# Designing an antibody Fv against a DUF5680 protein

The target is a DUF5680 domain-containing protein from Faecalibacillus intestinalis.

Target sequence (residues unprefixed): MSELACFLVKAKKATYANKTNKVNSSRKESHDYSYQENNYTYLDSFFGAENFSGQEIVYKDEKPCWSMNYYGRVIEENFNGDFLKEALLQVDEELPFRGPLFYQKGEYLYLLRIQGKIDFFQGVEEIYYQTYKVYEGFIQGGIVK

Starting Fv (H: heavy, L: light, each numbered sequentially): VH: DVQLQESGPSLVKPSQTLSLTCSVTGDSITSDPWSWIRKFPGNRLEYMGYVSEKGNAYYNPSLKSRISITRDTSKNQYYLDLNSVTTEDTATYYCANRGGEYWGQGTLVTVSA VL: DIVLTQSPATLSVTPGNSVSLSCRASQSEFSVVHWYQQKSHESPRLLIKATYKLLSGIPSRFSGSGSGTDFTLSINSVETEDFGMYFCQQTDPHLETFGGGTKLEIK

This is the structural model for those sequences.
């Protein structure tokens, strides 16, 4: 359990949010990232840009053991994609899903609300510019067996 | 540094159109979205709508059939038009940026025969 | 539509005492609210954005808290300049909505 959280943090910091470890599309027009360490493999696959849908999955000893689904959408013109990636780089083992509970830079604020734990969870992430929401994302997932 | 000033009539007759202007100084109106808000007698605030940086308008659904928010970037002004007014539209009207950090002084508009 | 209910409608306080003003969302859940002050014959003034963040120039005796459907504006050691109306606001989804307000007045 803490081993999985530790791996997820490494994988998430080594893929999309840091713009590295992109791999070939698994489906037409998908954007895919992969990271492997020891007996763990992380895959992330999604479609779209402003509105996007995707899934992360973890394999342990080549068998799926954990997954997270997500859908995100840009709501307003003042959205900043680089700020989102910065927030996602703040991921840690206590919250190995997306970003931290909050992250702030300038007039941008990232918020995350989570119900549950790594084994079964759901949540919402949001970005505000000044006083209004410019982005929201929805996540859910847990153990796969 | 940013300043907003409402202007327009203080008295409007029922069934007419209430038309207000907000003059913005210290920033370009293409740099921020801009709002109209009104305060009724009894201190209730109602958000009326805003115009975006790109000129798209968004309205409170309760007003959508009667409201228009437009702008003139060459004059650095934006406008409120509220059609078919009644005495229930009597309020103090404010312009403000959407973020709520800059407000005009407000202008009282009375709708009366 | 989301309704914000502020309570109490009027709150009488002696300067120096502390108060809390409530803002409750209807059956929908918000991430944040924003707090405004409006004194007599003045425009609204944004005090706190995103539930917790004090705007520059706002005294530190003001603070915000809350989550879910329950949000609070707290004023520690109320000063005479603090009397007036207080409004909460939400901006989720795209349409901004104000609460009905709380009048803070001298006891």
């Amino acid at each position: 359990m803490s081993e999985l959280a530790c791996f997820l943090v490494k994988a998430k910091k080594a893929t999309y949010a840091n713009k590295t470890n992109k791999v070939n599309s698994s489906r037409k027009e998908s954007h895919d990232y992969s990271y492997q360490e020891n007996n763990y493999t992380y895959l992330d696959s999604f479609f779209g840009a402003e509105n996007f849908s995707g899934q992360e999955i973890v394999y342990k000893d080549e068998k799926p053991c954990w997954s997270m689904n997500y859908y995100g959408r840009v709501i307003e013109e003042n959205f900043n994609g680089d700020f989102l990636k910065e927030a996602l780089l703040q991921v840690d083992e206590e919250l190995p899903f997306r970003g931290p509970l909050f992250y702030q830079k300038g007039e941008y604020l990232y918020l995350l609300r989570i119900q549950g734990k790594i084994d079964f969870f759901q949540g919402v992430e949001e970005i505000y510019y000044q006083t209004y929401k410019v982005y929201e994302g929805f996540i859910q997932g847990g153990i796969v067996k | 540094d940013v300043q907003l000033q409402e202007s327009g009539p203080s008295l409007v007759k029922p069934s007419q159109t209430l038309s207000l202007t907000c003059s913005v100084t210290g920033d370009s109106i293409t740099s921020d979205p801009w709002s109209w808000i009104r305060k009724f007698p009894g201190n209730r605030l109602e958000y009326m709508g805003y115009v975006s940086e790109k000129g798209n308008a968004y309205y409170n659904p309760s007003l959508k059939s009667r409201i228009s928010i437009t702008r003139d970037t060459s004059k650095n002004q934006y406008y409120l038009d509220l059609n078919s007014v009644t005495t229930e539209d009597t309020a103090t009207y404010y312009c403000a940026n959407r973020g709520g950090e800059y407000w005009g002084q407000g202008t009282l508009v009375t709708v009366s025969a | 539509d989301i309704v914000l209910t502020q309570s109490p409608a009027t709150l009488s306080v002696t300067p120096g005492n502390s108060v809390s003003l409530s803002c409750r969302a209807s059956q929908s859940e918000f991430s944040v609210v924003h707090w405004y002050q409006q004194k007599s014959h003045e425009s609204p003034r944004l005090l706190i954005k995103a539930t917790y963040k004090l705007l520059s120039g706002i005294p530190s005796r003001f603070s915000g808290s809350g989550s879910g459907t329950d949000f609070t504006l707290s004023i520690n050691s109320v000063e005479t300049e603090d009397f007036g109306m207080y409004f909460c606001q939400q901006t989720d989804p795209h349409l901004e909505t104000f609460g009905g307000g709380t009048k803070l007045e001298i006891k």

All structures and binding effects here are predicted by computer, not measured in a laboratory.

## The heavy chain at the target's loops

Step 1 is H:S52→R + H:R98→T. H:S52 in CDR-H2 grazes the target's E77, while H:R98 in CDR-H3 forms a salt bridge with E76 and rests against Y132. Is the predicted effect on affinity enhancing, neutral or detrimental?

Result: Strongly detrimental. The complex can no longer be placed reliably. Threonine lacks arginine's charge and reach, a plausible cause, but the bulky new H:R52 may share the blame.

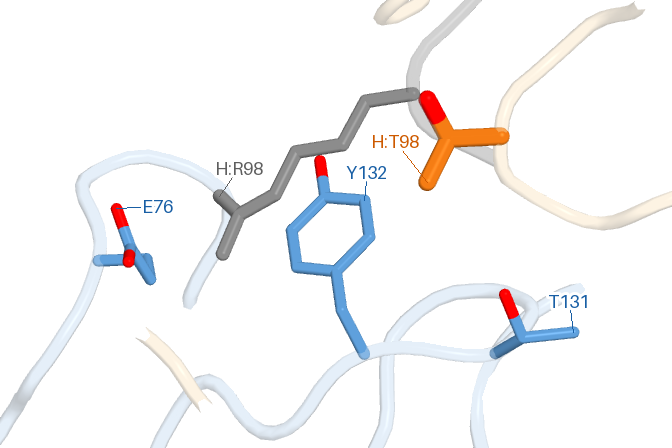
H:R98→T near E76, T131 and Y132, with the old side chain gray, the new one orange and target residues blue. In every panel, a dashed line is a polar contact in that particular model; the text counts only contacts that most of the models share.

Step 2 is H:Y50→L, in CDR-H2, where the tyrosine hydrogen-bonds to E76. Does it cost any predicted binding?

Result: Yes, a great deal, and no dependable pose remains. Leucine is shorter and has no hydroxyl, so this spot beside a carboxylate probably needs tyrosine's reach and polar tip.

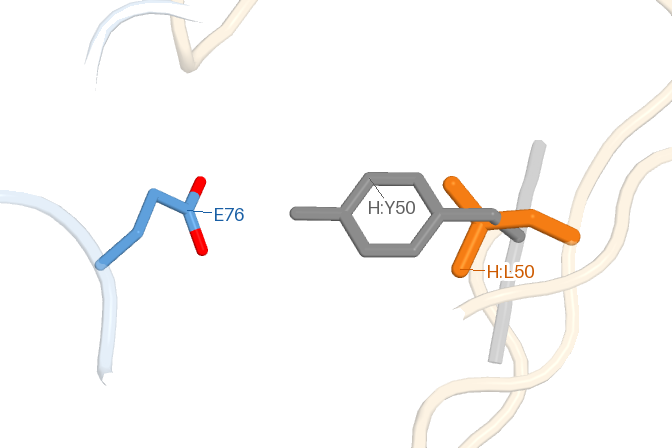
H:Y50→L beside the target's E76.

Step 3 is H:R98→L + L:V32→I. The arginine engages E76 and Y132, and L:V32 in CDR-L1 lies against Y128. Where does the model place this variant relative to the running best?

Result: Far behind, with its binding mode uncertain. Leucine is hydrophobic but cannot pair with E76. Isoleucine might also crowd Y128, and the two effects cannot be separated.

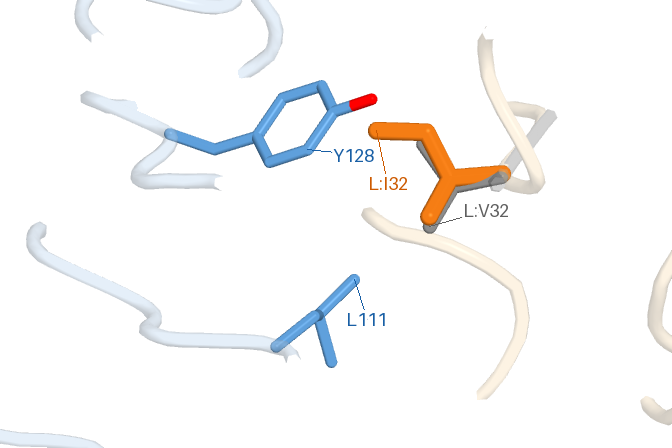
L:V32→I, laid onto the earlier design's pose, near L111 and Y128.

Step 4 is H:G99→K. This CDR-H3 glycine hydrogen-bonds to T131 through its backbone. Is the swap a predicted upgrade?

Result: No, a downgrade, and the pose becomes unreliable. Lysine might seem to suit the nearby E107, but the loop probably needs glycine's small size or flexibility to lie against T131.

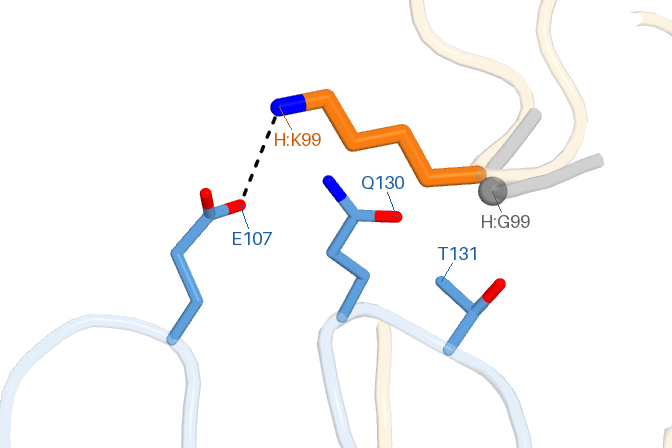
H:G99→K near E107, Q130 and T131.

## CDR-H2 and the light chain's contacts

Step 5 is H:E53→Y + L:H94→N. H:E53 in CDR-H2 hydrogen-bonds to N78 but sits close to the like-charged E77. L:H94 in CDR-L3 leans on I75. How would you classify the computed effect?

Result: Neutral, so neither swap is kept. H:Y53 lies against E77 and N78 and still bonds to N78. H:K54 gains a salt bridge with E77, and H:N97 a hydrogen bond to Q130. L:N94, however, loses hold of I75, which may offset those gains.

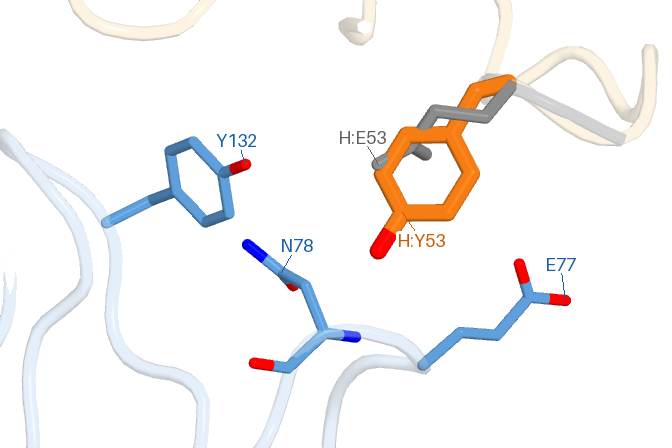
H:E53→Y near E77, N78 and Y132.

Step 6 is L:K49→Q, at a framework position that only brushes Q130 and T131. Is any predicted binding lost?

Result: No, binding holds, but without a gain the running best stays. The glutamine settles against Q130 and hydrogen-bonds to its backbone, while H:N97 bonds to Q130 and the H:R98 backbone to T131. Meanwhile H:Y50 and H:E53 lose their hydrogen bonds to E76 and N78. One patch seems to tighten as another loosens, and that H:Y50 bond may be only part of the tyrosine's value.

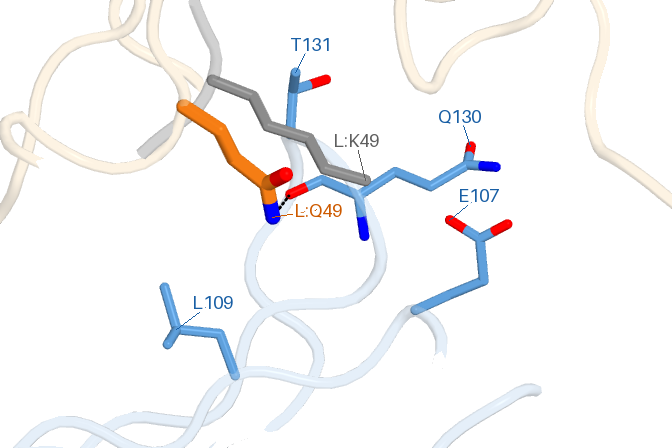
L:K49→Q near E107, L109, Q130 and T131.

Step 7 is L:K53→F + L:T91→I. L:K53 in CDR-L2 rests on Q104. L:T91 in CDR-L3 hydrogen-bonds to the T131 backbone and touches Y132. Where does this variant stand in the predictions?

Result: Far behind the running best, with no trustworthy pose. Both swaps put larger-volume hydrophobic groups beside polar partners, and isoleucine gives up a hydroxyl. Either could be responsible.

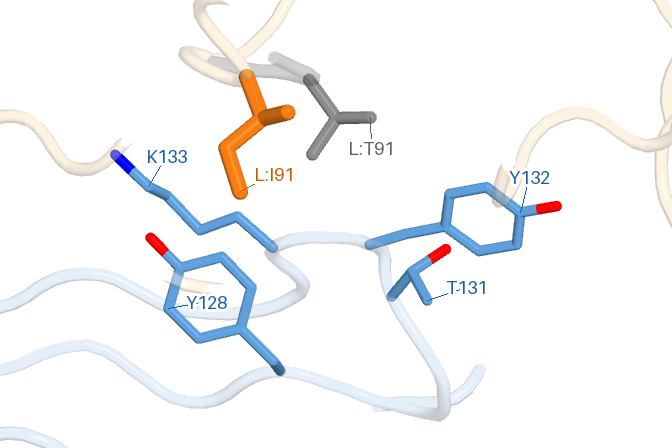
L:T91→I near Y128, T131, Y132 and K133.

Step 8 is H:E53→Y alone, replacing the glutamate that bonds to N78 and faces E77's negative charge. Does the model see an upgrade?

Result: Yes, an upgrade, and it becomes the running best. The tyrosine lies against N78, hydrogen-bonds to Y132 and makes a backbone hydrogen bond to E77. Removing repulsion while adding ring contact is the likely benefit. By comparison, L:H94→N appears to have cancelled this gain in step 5.

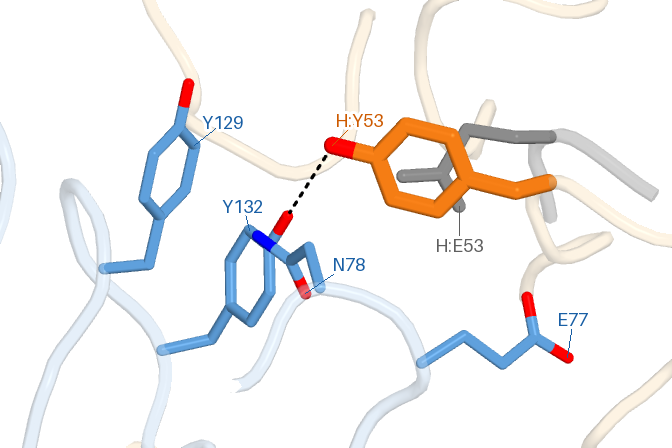
H:E53→Y near E77, N78, Y129 and Y132.

Step 9 is H:Y53→F + L:H34→N. The tyrosine contacts E77, N78 and Y132. L:H34 in CDR-L1 sits against T131 and hydrogen-bonds to its backbone. Is the modelled effect enhancing, neutral or detrimental?

Result: Enhancing, and both swaps carry forward. Phenylalanine keeps the E77 and N78 contacts but drops the bond to Y132, so the hydroxyl looks dispensable. The smaller asparagine preserves histidine's contacts with T131. The contacts do not explain the gain, and neither swap can claim it alone.

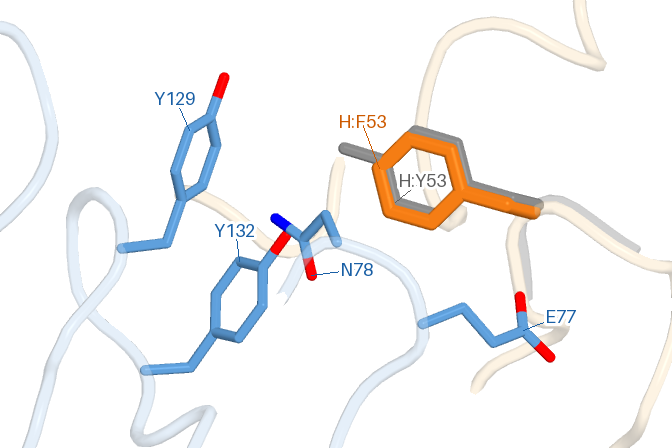
H:Y53→F near E77, N78, Y129 and Y132.

## Around E76, E77 and T131

Step 10 is H:S52→N + H:R98→S. H:S52 now hydrogen-bonds to E77, and H:R98 still engages E76 and Y132. Does the pair cost any predicted binding?

Result: Yes, heavily, and the model cannot settle on a complex. As in steps 1 and 3, losing the arginine accompanies a large drop. Its salt bridge is the common suspect, though each variant carries a second swap.

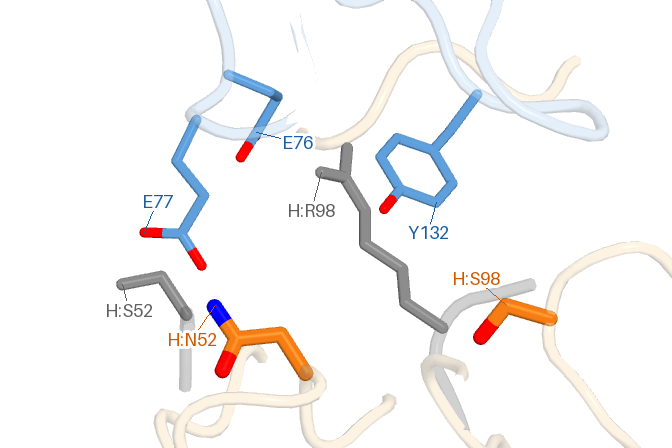
H:R98→S and H:S52→N near E76, E77 and Y132.

Step 11 is L:N34→Y + L:A50→I. The asparagine holds T131 and its backbone, while L:A50 in CDR-L2 just reaches L109. Where do the predictions put this variant?

Result: Far behind the running best, its pose unresolved. Both side chains grow, so crowding near T131 or L109 is a reasonable guess.

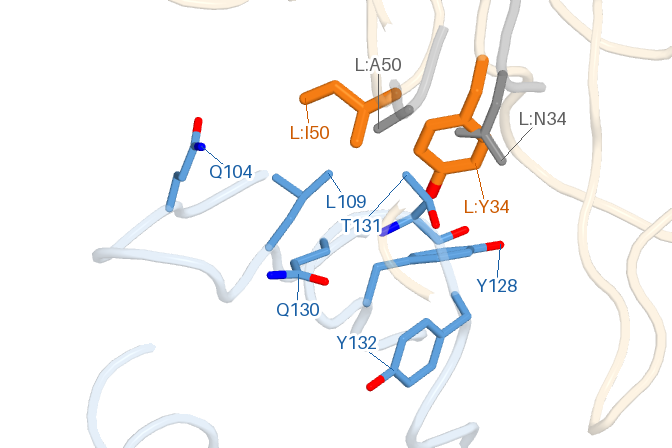
L:N34→Y and L:A50→I near L109, Y128, Q130, T131 and Y132.

Step 12 is H:K54→R + L:T91→S. H:K54 in CDR-H2 lies along E77 and makes a backbone hydrogen bond to it. In the running best, L:T91 touches only Y132. Is this a predicted upgrade?

Result: Yes, and both swaps join the running best. Arginine keeps lysine's charge and contacts. Serine stays against Y132 and adds a hydrogen bond to the K133 backbone. Shedding a methyl group may free the hydroxyl to turn, although the arginine could also contribute.

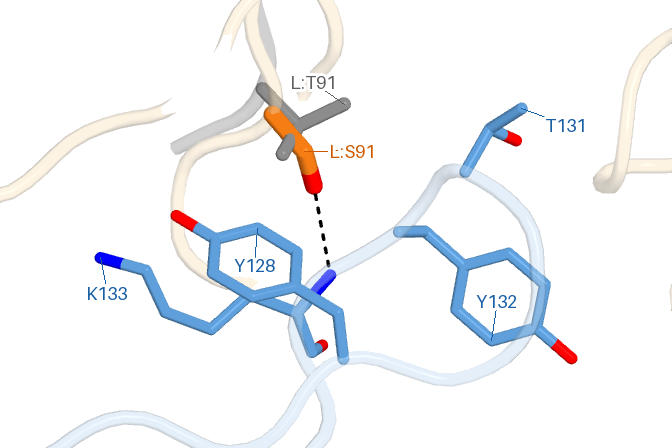
L:T91→S near Y128, T131, Y132 and K133.

## CDR-L3 and the E76 region

Step 13 is L:D92→Y, at a CDR-L3 position with no lasting target contact. How would you classify its predicted effect?

Result: Neutral, and the aspartate stays. Tyrosine finds no lasting contact either, so its extra surface presumably goes unused.

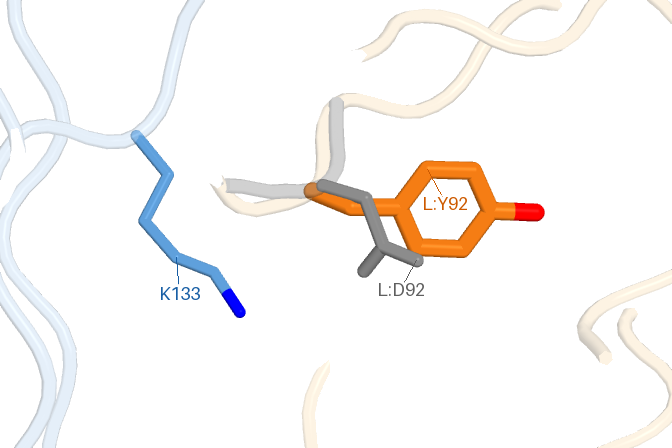
L:D92→Y near the target's K133.

Step 14 is H:Y50→H + L:E96→W. H:Y50 rests on E76 and hydrogen-bonds to it, while L:E96 in CDR-L3 grazes Y132. Is there a cost in modelled binding?

Result: Yes, binding is lost and the running best stands. Histidine only brushes E76, tryptophan only skims T131 and Y132, and L:K53 slips off Q104. As with leucine in step 2, a shorter side chain seems unable to replace H:Y50, though tryptophan's bulk may also shift the interface.

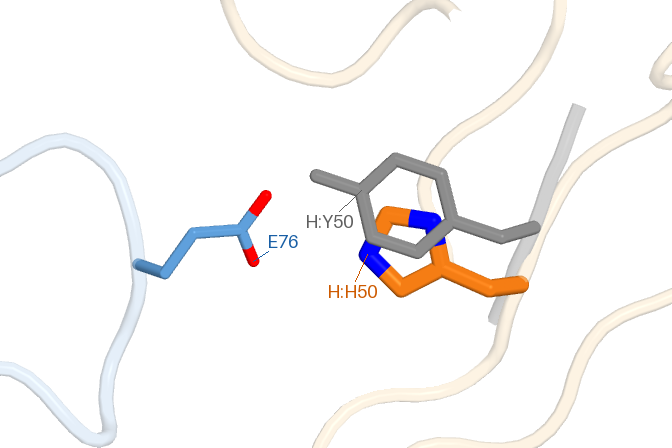
H:Y50→H beside the target's E76.

## What the target wants

The best design comes from step 12 and differs from the start by H:E53→F + H:K54→R + L:H34→N + L:T91→S. It is predicted to bind far better than the starting Fv, with a confidently modelled interface.

Final sequence: VH: DVQLQESGPSLVKPSQTLSLTCSVTGDSITSDPWSWIRKFPGNRLEYMGYVSFRGNAYYNPSLKSRISITRDTSKNQYYLDLNSVTTEDTATYYCANRGGEYWGQGTLVTVSA VL: DIVLTQSPATLSVTPGNSVSLSCRASQSEFSVVNWYQQKSHESPRLLIKATYKLLSGIPSRFSGSGSGTDFTLSINSVETEDFGMYFCQQSDPHLETFGGGTKLEIK

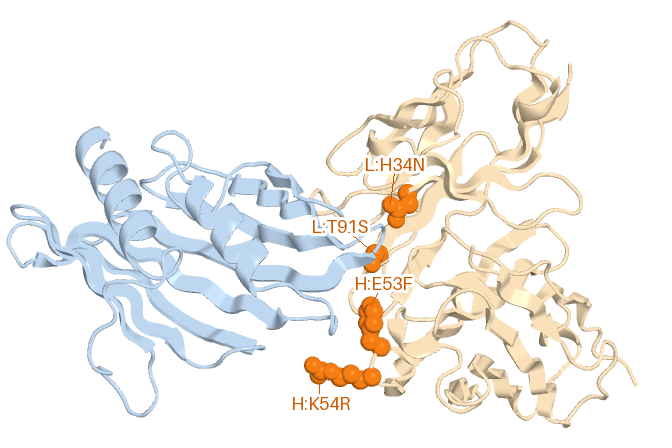
The whole final complex, with the target pale blue, the binder pale orange and side chains that differ from the start as orange spheres.

At the acidic E76–N78 loop, the predictions favor long polar or positive side chains on E76: H:Y50 for its reach and hydroxyl and, less directly tested, H:R98 for its salt bridge. They prefer an uncharged aromatic ring to glutamate at H:53. Beside it, H:S52, H:R54 and H:N56 engage E77.

Along T131–K133, they favor compact residues that can hydrogen-bond: H:G99, L:N34 and L:S91. Around this core, the model has L:H94 on I75, L:V32 on Y128 and L:K53 on Q104, all kept from the start.

The predictions argue against shortening H:Y50 or giving H:G99 a long side chain. On the evidence of paired swaps only, they also discourage removing H:R98, trading L:H94 for asparagine, or adding bulk at L:34, L:50 and L:91.